User: A phenylalanine on a helix lies amid the nonpolar side chains of this site, flanked by strands and a proline-rich loop. The target is an ABM domain-containing protein from Ktedonobacterales, and the binder is an 88-residue minibinder.

Target sequence: MNITKVQYTVRAEYAAQNKANIDRVVSELRALQRTDLQYSVFVQDDGKTFIHLPRFASKEAEEVFSSLESFKTFVSELQASQPEVPPQAVHLSIVASTNDMLS

Starting binder: MSEEEKDAKEFLRDLEALVFFDGELTARAWEMFAELIRKVERGELSEEELKREARKILKKIKRISKSKYKQAKKAFKRYLKKIAKYQQ

Backbone model:
Amino acid sequence: MNITKVQYTVRAEYAAQNKANIDRVVSELRALQRTDLQYSVFVQDDGKTFIHLPRFASKEAEEVFSSLESFKTFVSELQASQPEVPPQAVHLSIVASTNDMLS
Amino acid sequence: MSEEEKDAKEFLRDLEALVFFDGELTARAWEMFAELIRKVERGELSEEELKREARKILKKIKRISKSKYKQAKKAFKRYLKKIAKYQQ
């Protein structure tokens, strides 16, 4: 199982909107009541560098996530906002965890 | 915005969302999708040019993930069906 870290830096004036868009994605995911995906988003102390850590237990879970209208909207609006540092993705492997990832 | 422009942008949105969490494609695709979307909005990208670019994107996705390739093909087929209705 792979974990993907996506990091980007938005313009300061876009940070609040970015958080709101992410909240909508999380709300839609919660409404689906799935147990095969986890999704956490963090912001650094600068208030504008965001880190996304999705975990998908299956390719089907990834398909569900990628097809959410709220997620497509998040990506499209982030694109239009012209981030200071564009999104970059890095694949990670879990070395160890005291419990299930973010559950 | 025209229905054709909306359909083209929706298709490009679908593809960009598929690769957002892909380490090889994300940064490179970001700039490519920005340019394609801009061309669609300006009426500077013909239907045939979009189809050509889509096939290139699908080929890149196929090399990385068969599952995402299947999803990208579904999105492309939906787009093709929508534009075929405008030409009836």
């Amino acid at each position: 199982m792979n974990i993907t870290k996506v990091q980007y830096t938005v313009r300061a004036e876009y940070a609040a909107q970015n958080k709101a868009n992410i909240d909508r994605v999380v709300s839609e995911l919660r409404a689906l009541q799935r147990t095969d995906l986890q999704y956490s988003v963090f912001v650094q102390d600068d208030g504008k560098t965001f880190i996304h850590l999705p975990r998908f237990a299956s390719k089907e879970a990834e398909e569900v996530f990628s097809s959410l209208e709220s997620f497509k909207t998040f990506v499209s609006e982030l694109q239009a906002s012209q981030p200071e540092v564009p999104p970059q993705a890095v694949h990670l492997s879990i070395v160890a965890s005291t419990n299930d990832m973010l559950s | 915005m025209s229905e054709e422009e909306k359909d083209a942008k929706e298709f490009l949105r679908d593809l960009e969302a598929l690769v957002f969490f892909d380490g090889e494609l994300t940064a490179r695709a970001w700039e490519m999708f920005a340019e394609l979307i801009r061309k669609v909005e300006r009426g500077e990208l013909s239907e045939e040019e979009l189809k050509r670019e889509a096939r290139k994107i699908l080929k890149k996705i196929k090399r990385i993930s068969k599952s995402k390739y299947k999803q990208a093909k579904k999105a492309f087929k939906r787009y093709l069906k929508k534009i075929a209705k405008y030409q009836q």

How do they fit together?

Model: All structures and effects on binding here are a model's predictions, presumably reasonable but not measured. The binder's first helix lies along the target helix bearing F71, K72, V75 and Q79. The following binder loop reaches the target's strands, its second helix meets the proline-rich loop, and its fourth approaches the target's K59 and E63.

User: What does G to P at position 23, in the binder's loop, do?

Model: The replacement is predicted to be neutral. G23 makes a backbone hydrogen bond to the target's H91. Proline gives that up but rests against A89, V90 and H91, which may compensate. The starting design remains the reference.

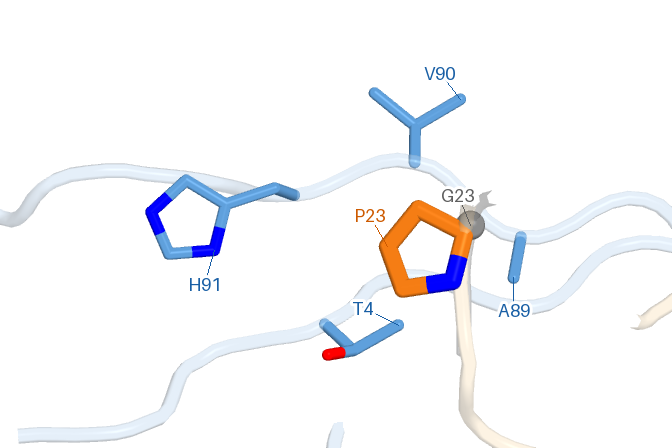
G to P at position 23 near target T4, A89, V90 and H91, with the old side chain gray, the new one orange and target residues blue. In every panel, a dashed line is a polar contact in that particular model; a bond that most other predictions lack is treated as absent in the text.

User: And A to W at position 17, in the first helix?

Model: It is predicted to weaken binding greatly. A17 fits against the target's F71 and K72, whereas the tryptophan design cannot be placed reliably at all. There is probably no room for a large ring between the helices, and alanine stays.

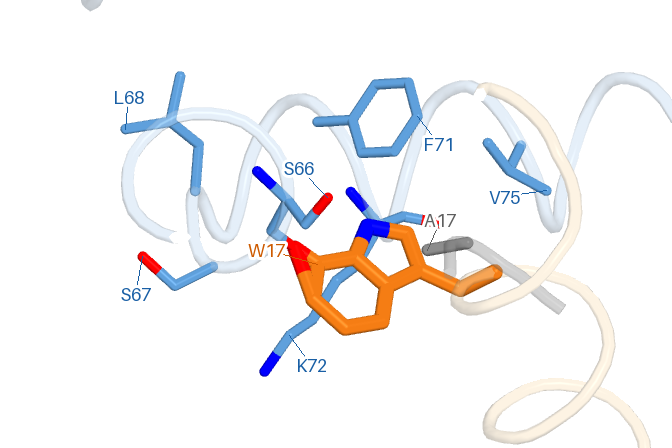
A to W at position 17, with target F71, K72 and V75.

User: What about K to R at position 68, in the fourth helix?

Model: The design scores level with the start. K68 only grazes the target's E62, while arginine forms a salt bridge with it. Such a peripheral charge pair may gain little in competition with water, and it is not adopted.

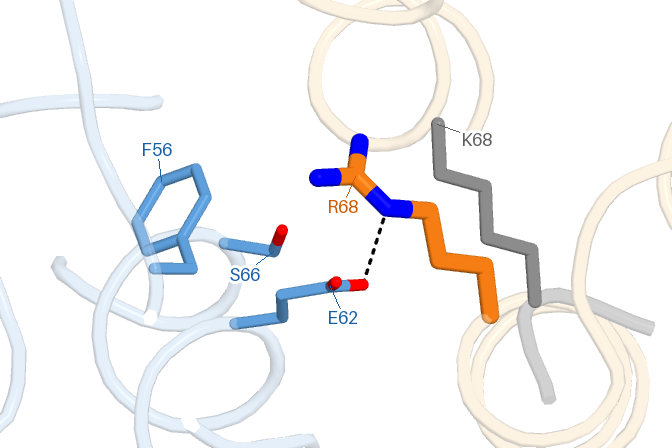
K to R at position 68, with target F56, E62 and S66.

User: How does W to M at position 30, in the second helix, fare?

Model: It underperforms badly in silico. W30 spreads across the target's L78, Q79, P83, P86 and P87 and hydrogen-bonds to Q79. Methionine retains only packing with Q79 and P87. A thin, flexible chain apparently cannot cover the prolines as a broad ring does, so W30 stays.

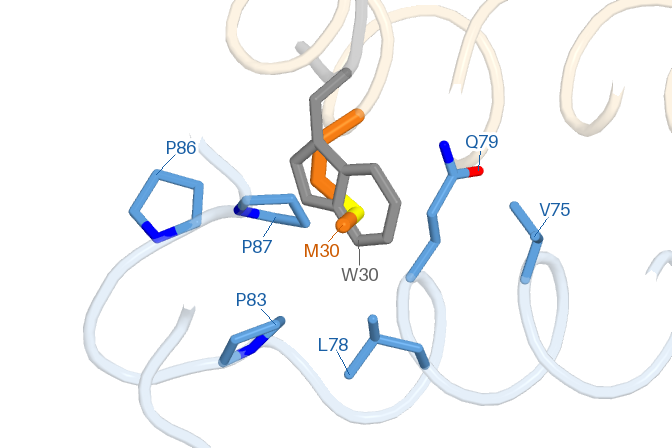
W to M at position 30, with target L78, Q79, P83, P86 and P87.

User: Back in the loop, what follows from G to M at position 23?

Model: The predicted effect is strongly negative, and glycine is retained. Methionine loses the backbone bond to the target's H91 and touches only A89. Proline loses that bond too without penalty, so the difference may lie in its closer fit along the strand or in the loop shape it permits.

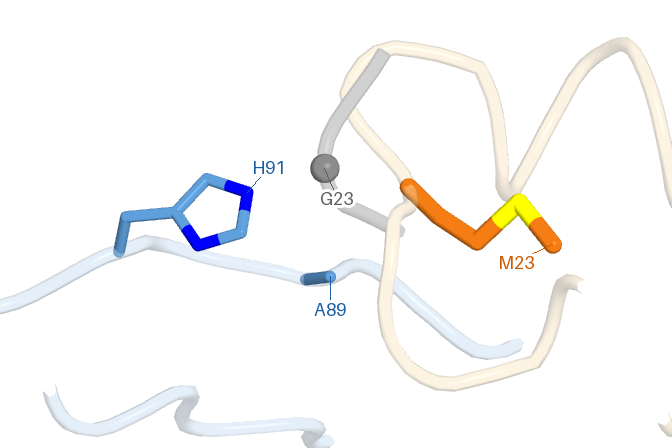
G to M at position 23, with target A89 and H91.

User: What happens with F to Y at position 21, in the same loop?

Model: This design scores far below the start. F21 nestles among the target's T4, V6, P54, F65 and F71, with a backbone hydrogen bond to T4. With tyrosine, the binder sits differently and the ring ends up against P83 and P86. The largely nonpolar pocket seems unable to accommodate the added hydroxyl, so F21 stays.

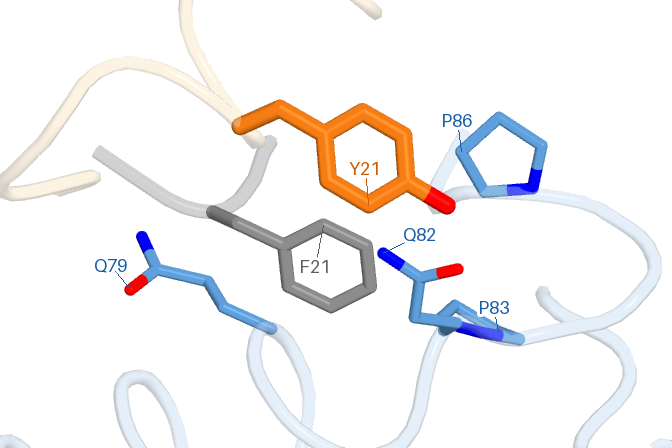
F to Y at position 21, with the old binder laid onto the new pose and target Q79, Q82, P83 and P86.

User: And F to D at position 33, in the second helix?

Model: It is predicted to be highly deleterious and is dropped. Either residue merely brushes the target's Q79, but the neighbors change: binder E16 loses target V75, and binder W30 loses P86 and a hydrogen bond to Q79. F33 may support the binder's own packing, which a charged aspartate would disturb.

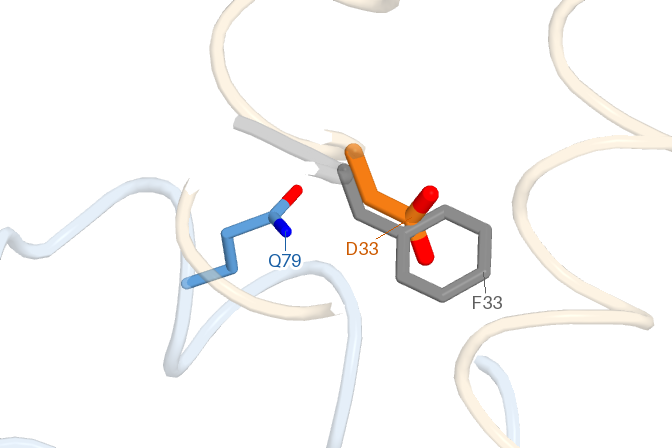
F to D at position 33, with target Q79.

User: What does R to H at position 13, in the first helix, do?

Model: It is predicted to strengthen binding. R13 forms a salt bridge with the target's E69, hydrogen-bonds to T73 and lies against K72 and S76. Histidine keeps S76 and trades the rest for Q79. A compact, mostly uncharged side chain may suit the neighborhood of the positive K72 better. This becomes the best design so far.

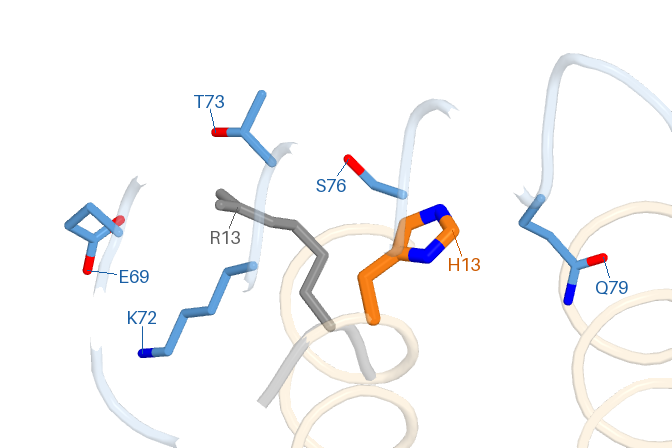
R to H at position 13, with target E69, K72, T73, S76 and Q79.

User: From there, what about H to K at position 13?

Model: The design scores far below the best design so far. Lysine keeps the target's S76 but loses Q79, and it restores a positive charge near K72. That charge may contribute, though the contacts hardly explain so large a drop. H13 stays.

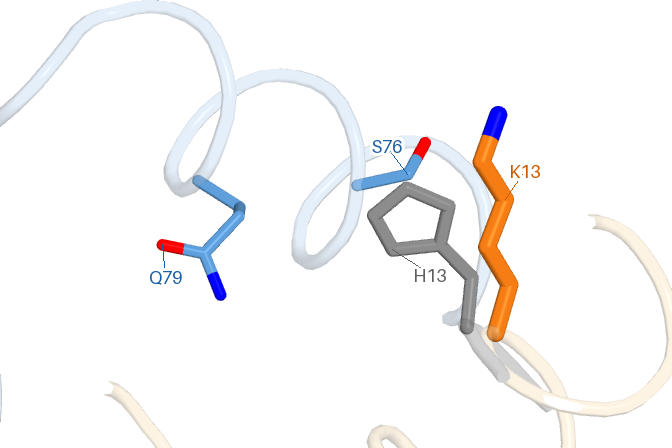
H to K at position 13, with target S76 and Q79.

User: One helical turn along, how does E to R at position 16 fare?

Model: It is predicted to weaken binding sharply and is not kept. Like glutamate, arginine touches the target's V75 and hydrogen-bonds to Q79, so its own contacts do not explain the result. Binder H13 and W30 lose interactions with Q79, and added positive charge on this face may be unfavorable.

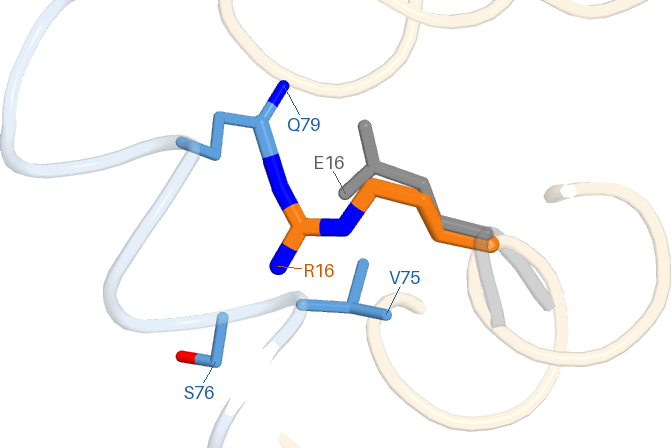
E to R at position 16, with target V75, S76 and Q79.

User: And S to H at position 67, in the fourth helix?

Model: The predicted effect is negligible. Histidine preserves serine's packing and hydrogen bond with the target's E63, and also lies against K59 and bonds to its backbone. Extra contacts at this edge seem to matter little, and S67 remains.

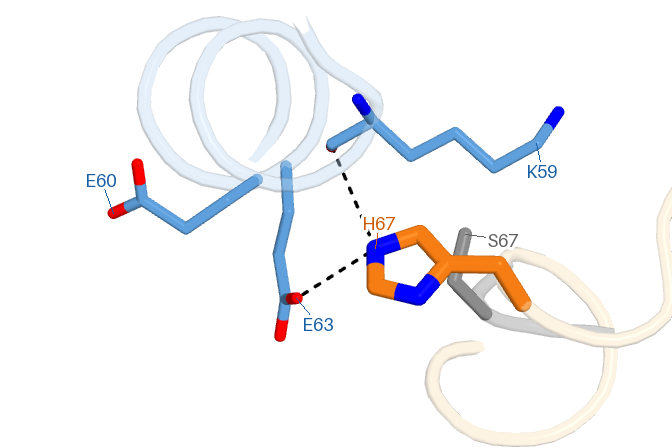
S to H at position 67, with target K59, E60 and E63.

User: What comes of E to M at position 16?

Model: It outperforms the best design so far in silico. Glutamate touches the target's V75 and hydrogen-bonds to Q79, while methionine simply rests against Q79. Around it, binder H13 gains a hydrogen bond to Q79 and I37 gains packing there, while W30 loses its hydrogen bonds to Q79 but reaches V75. An uncharged, nonpolar chain plausibly lets this patch close more favorably. M16 is carried forward with H13.

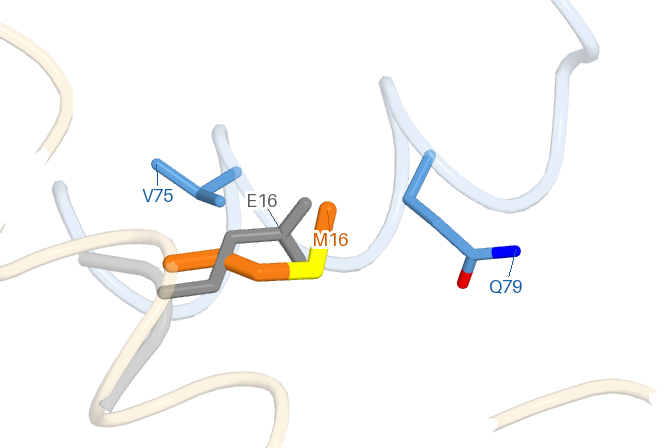
E to M at position 16, with target V75 and Q79.

User: With M16 in place, what does H to K at position 13 do?

Model: It is predicted to be deleterious, though less severely than before. Lysine hydrogen-bonds to the target's S76 in place of histidine's bond to Q79. Binder D14 also loses packing with target K72, and binder A17 with V75. A long, positive chain again seems a poor match, and H13 stays.

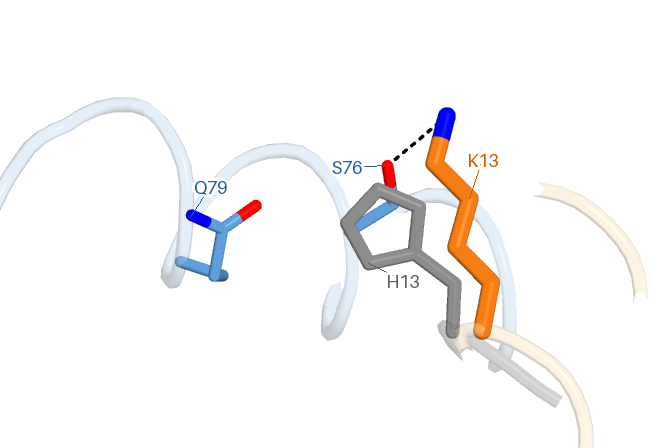
H to K at position 13 in the M16 design, with target S76 and Q79.

User: And H to R at position 13, restoring the original residue?

Model: The reversion scores below the best design so far and is set aside. Arginine touches the target's S76, but neither keeps the bond to Q79 nor recovers its original salt bridge with E69. It presumably brings positive charge near K72 with nothing to offset it.

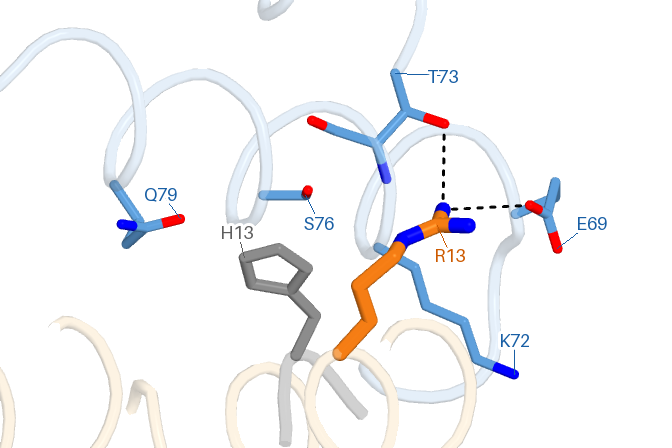
H to R at position 13, with target E69, K72, T73, S76 and Q79.

User: What about H to S at position 13?

Model: This replacement is predicted to be neutral. Serine only skims the target's V75 and S76 and makes no bond to Q79, so that bond appears dispensable. Avoiding a long, positive side chain likely matters more than any particular contact here. The design continues with H13.

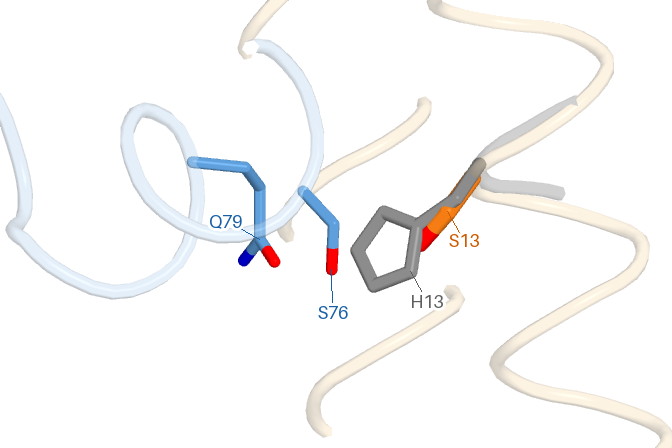
H to S at position 13, with target S76 and Q79.

User: How does E to Y at position 31, in the second helix, fare?

Model: It scores about the same as the best design so far. Glutamate and tyrosine both lean on the target's P86, and with tyrosine binder W30 loses V75. Another ring beside the prolines offers no evident gain, so E31 remains.

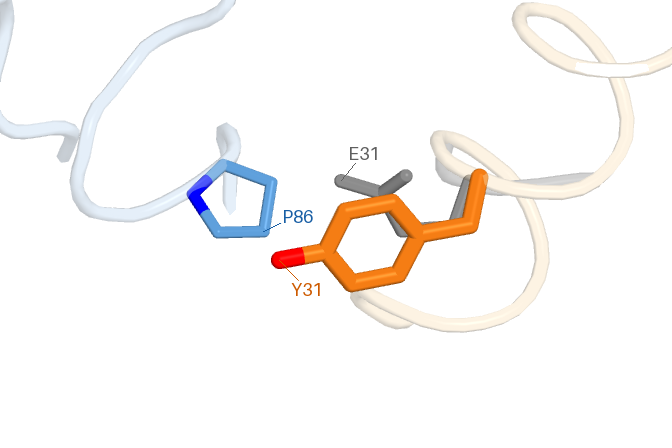
E to Y at position 31, with target P86.

User: Farther along that helix, what does I to Q at position 37 do?

Model: The predicted effect is negative and large, so I37 is kept. Isoleucine sits against the target's Q79, whereas glutamine makes only glancing contact with Q79 and Q82. Farther away, binder D14 loses its salt bridge with target K72, and binder F21 loses Y39. The nonpolar branch may help seat the binder's helices.

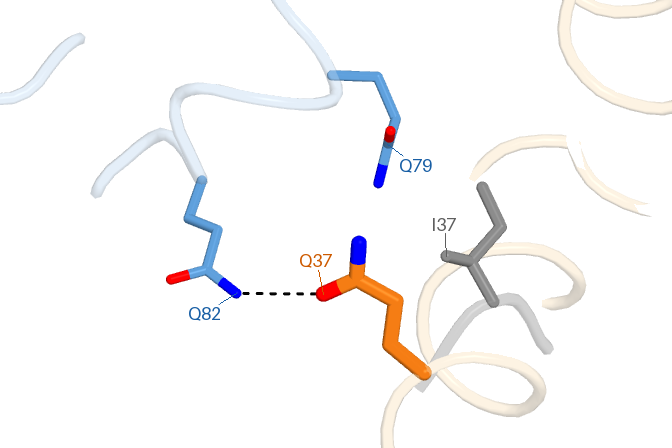
I to Q at position 37, with the old binder laid onto the new pose and target Q79 and Q82.

User: And F to D at position 21?

Model: It is predicted to weaken binding drastically and is not adopted. In the best design so far, F21 fills a pocket lined by the target's V6, Y39, H52, P54, F65 and F71. With aspartate, no reliable binding arrangement emerges. Removing the ring and burying a charge would both be costly, consistent with tyrosine's hint that this pocket disfavors polar groups.

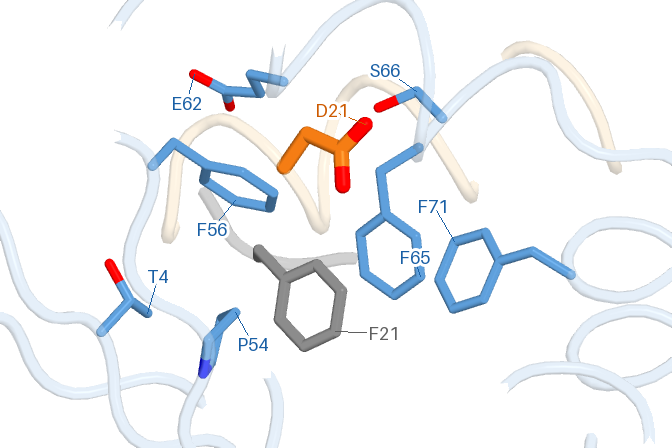
F to D at position 21, with the variant laid onto the earlier design's pose and target T4, P54, F65 and F71.

User: Which design is best overall?

Model: The one combining R to H at position 13 with E to M at position 16. It scores far above the start, and its interface is predicted with confidence.

Final binder: MSEEEKDAKEFLHDLMALVFFDGELTARAWEMFAELIRKVERGELSEEELKREARKILKKIKRISKSKYKQAKKAFKRYLKKIAKYQQ

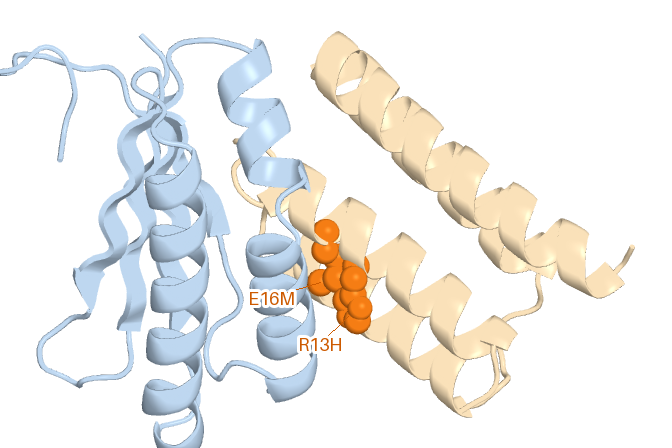
The whole final complex, with the target pale blue, the binder pale orange and side chains that differ from the start as orange spheres.

User: What does this target want from a binder?

Model: The predictions favor an aromatic core: phenylalanine at binder position 21 for the pocket by target F65 and F71, and tryptophan at 30 across L78 and the prolines. Binder F20 also lies in this core, and binder D14 pairs with target K72, though neither is varied. Position 17 appears to need a small side chain, and 23 takes glycine or proline.

Near the target's S76 and Q79, the predictions favor histidine or serine at binder position 13, methionine at 16, and nonpolar support from F33 and I37. The replacements at 31, 67 and 68 make little difference. They argue against lysine or arginine at 13, arginine at 16, bulk at 17, methionine at 23 or 30, and polar groups at 21, 33 or 37.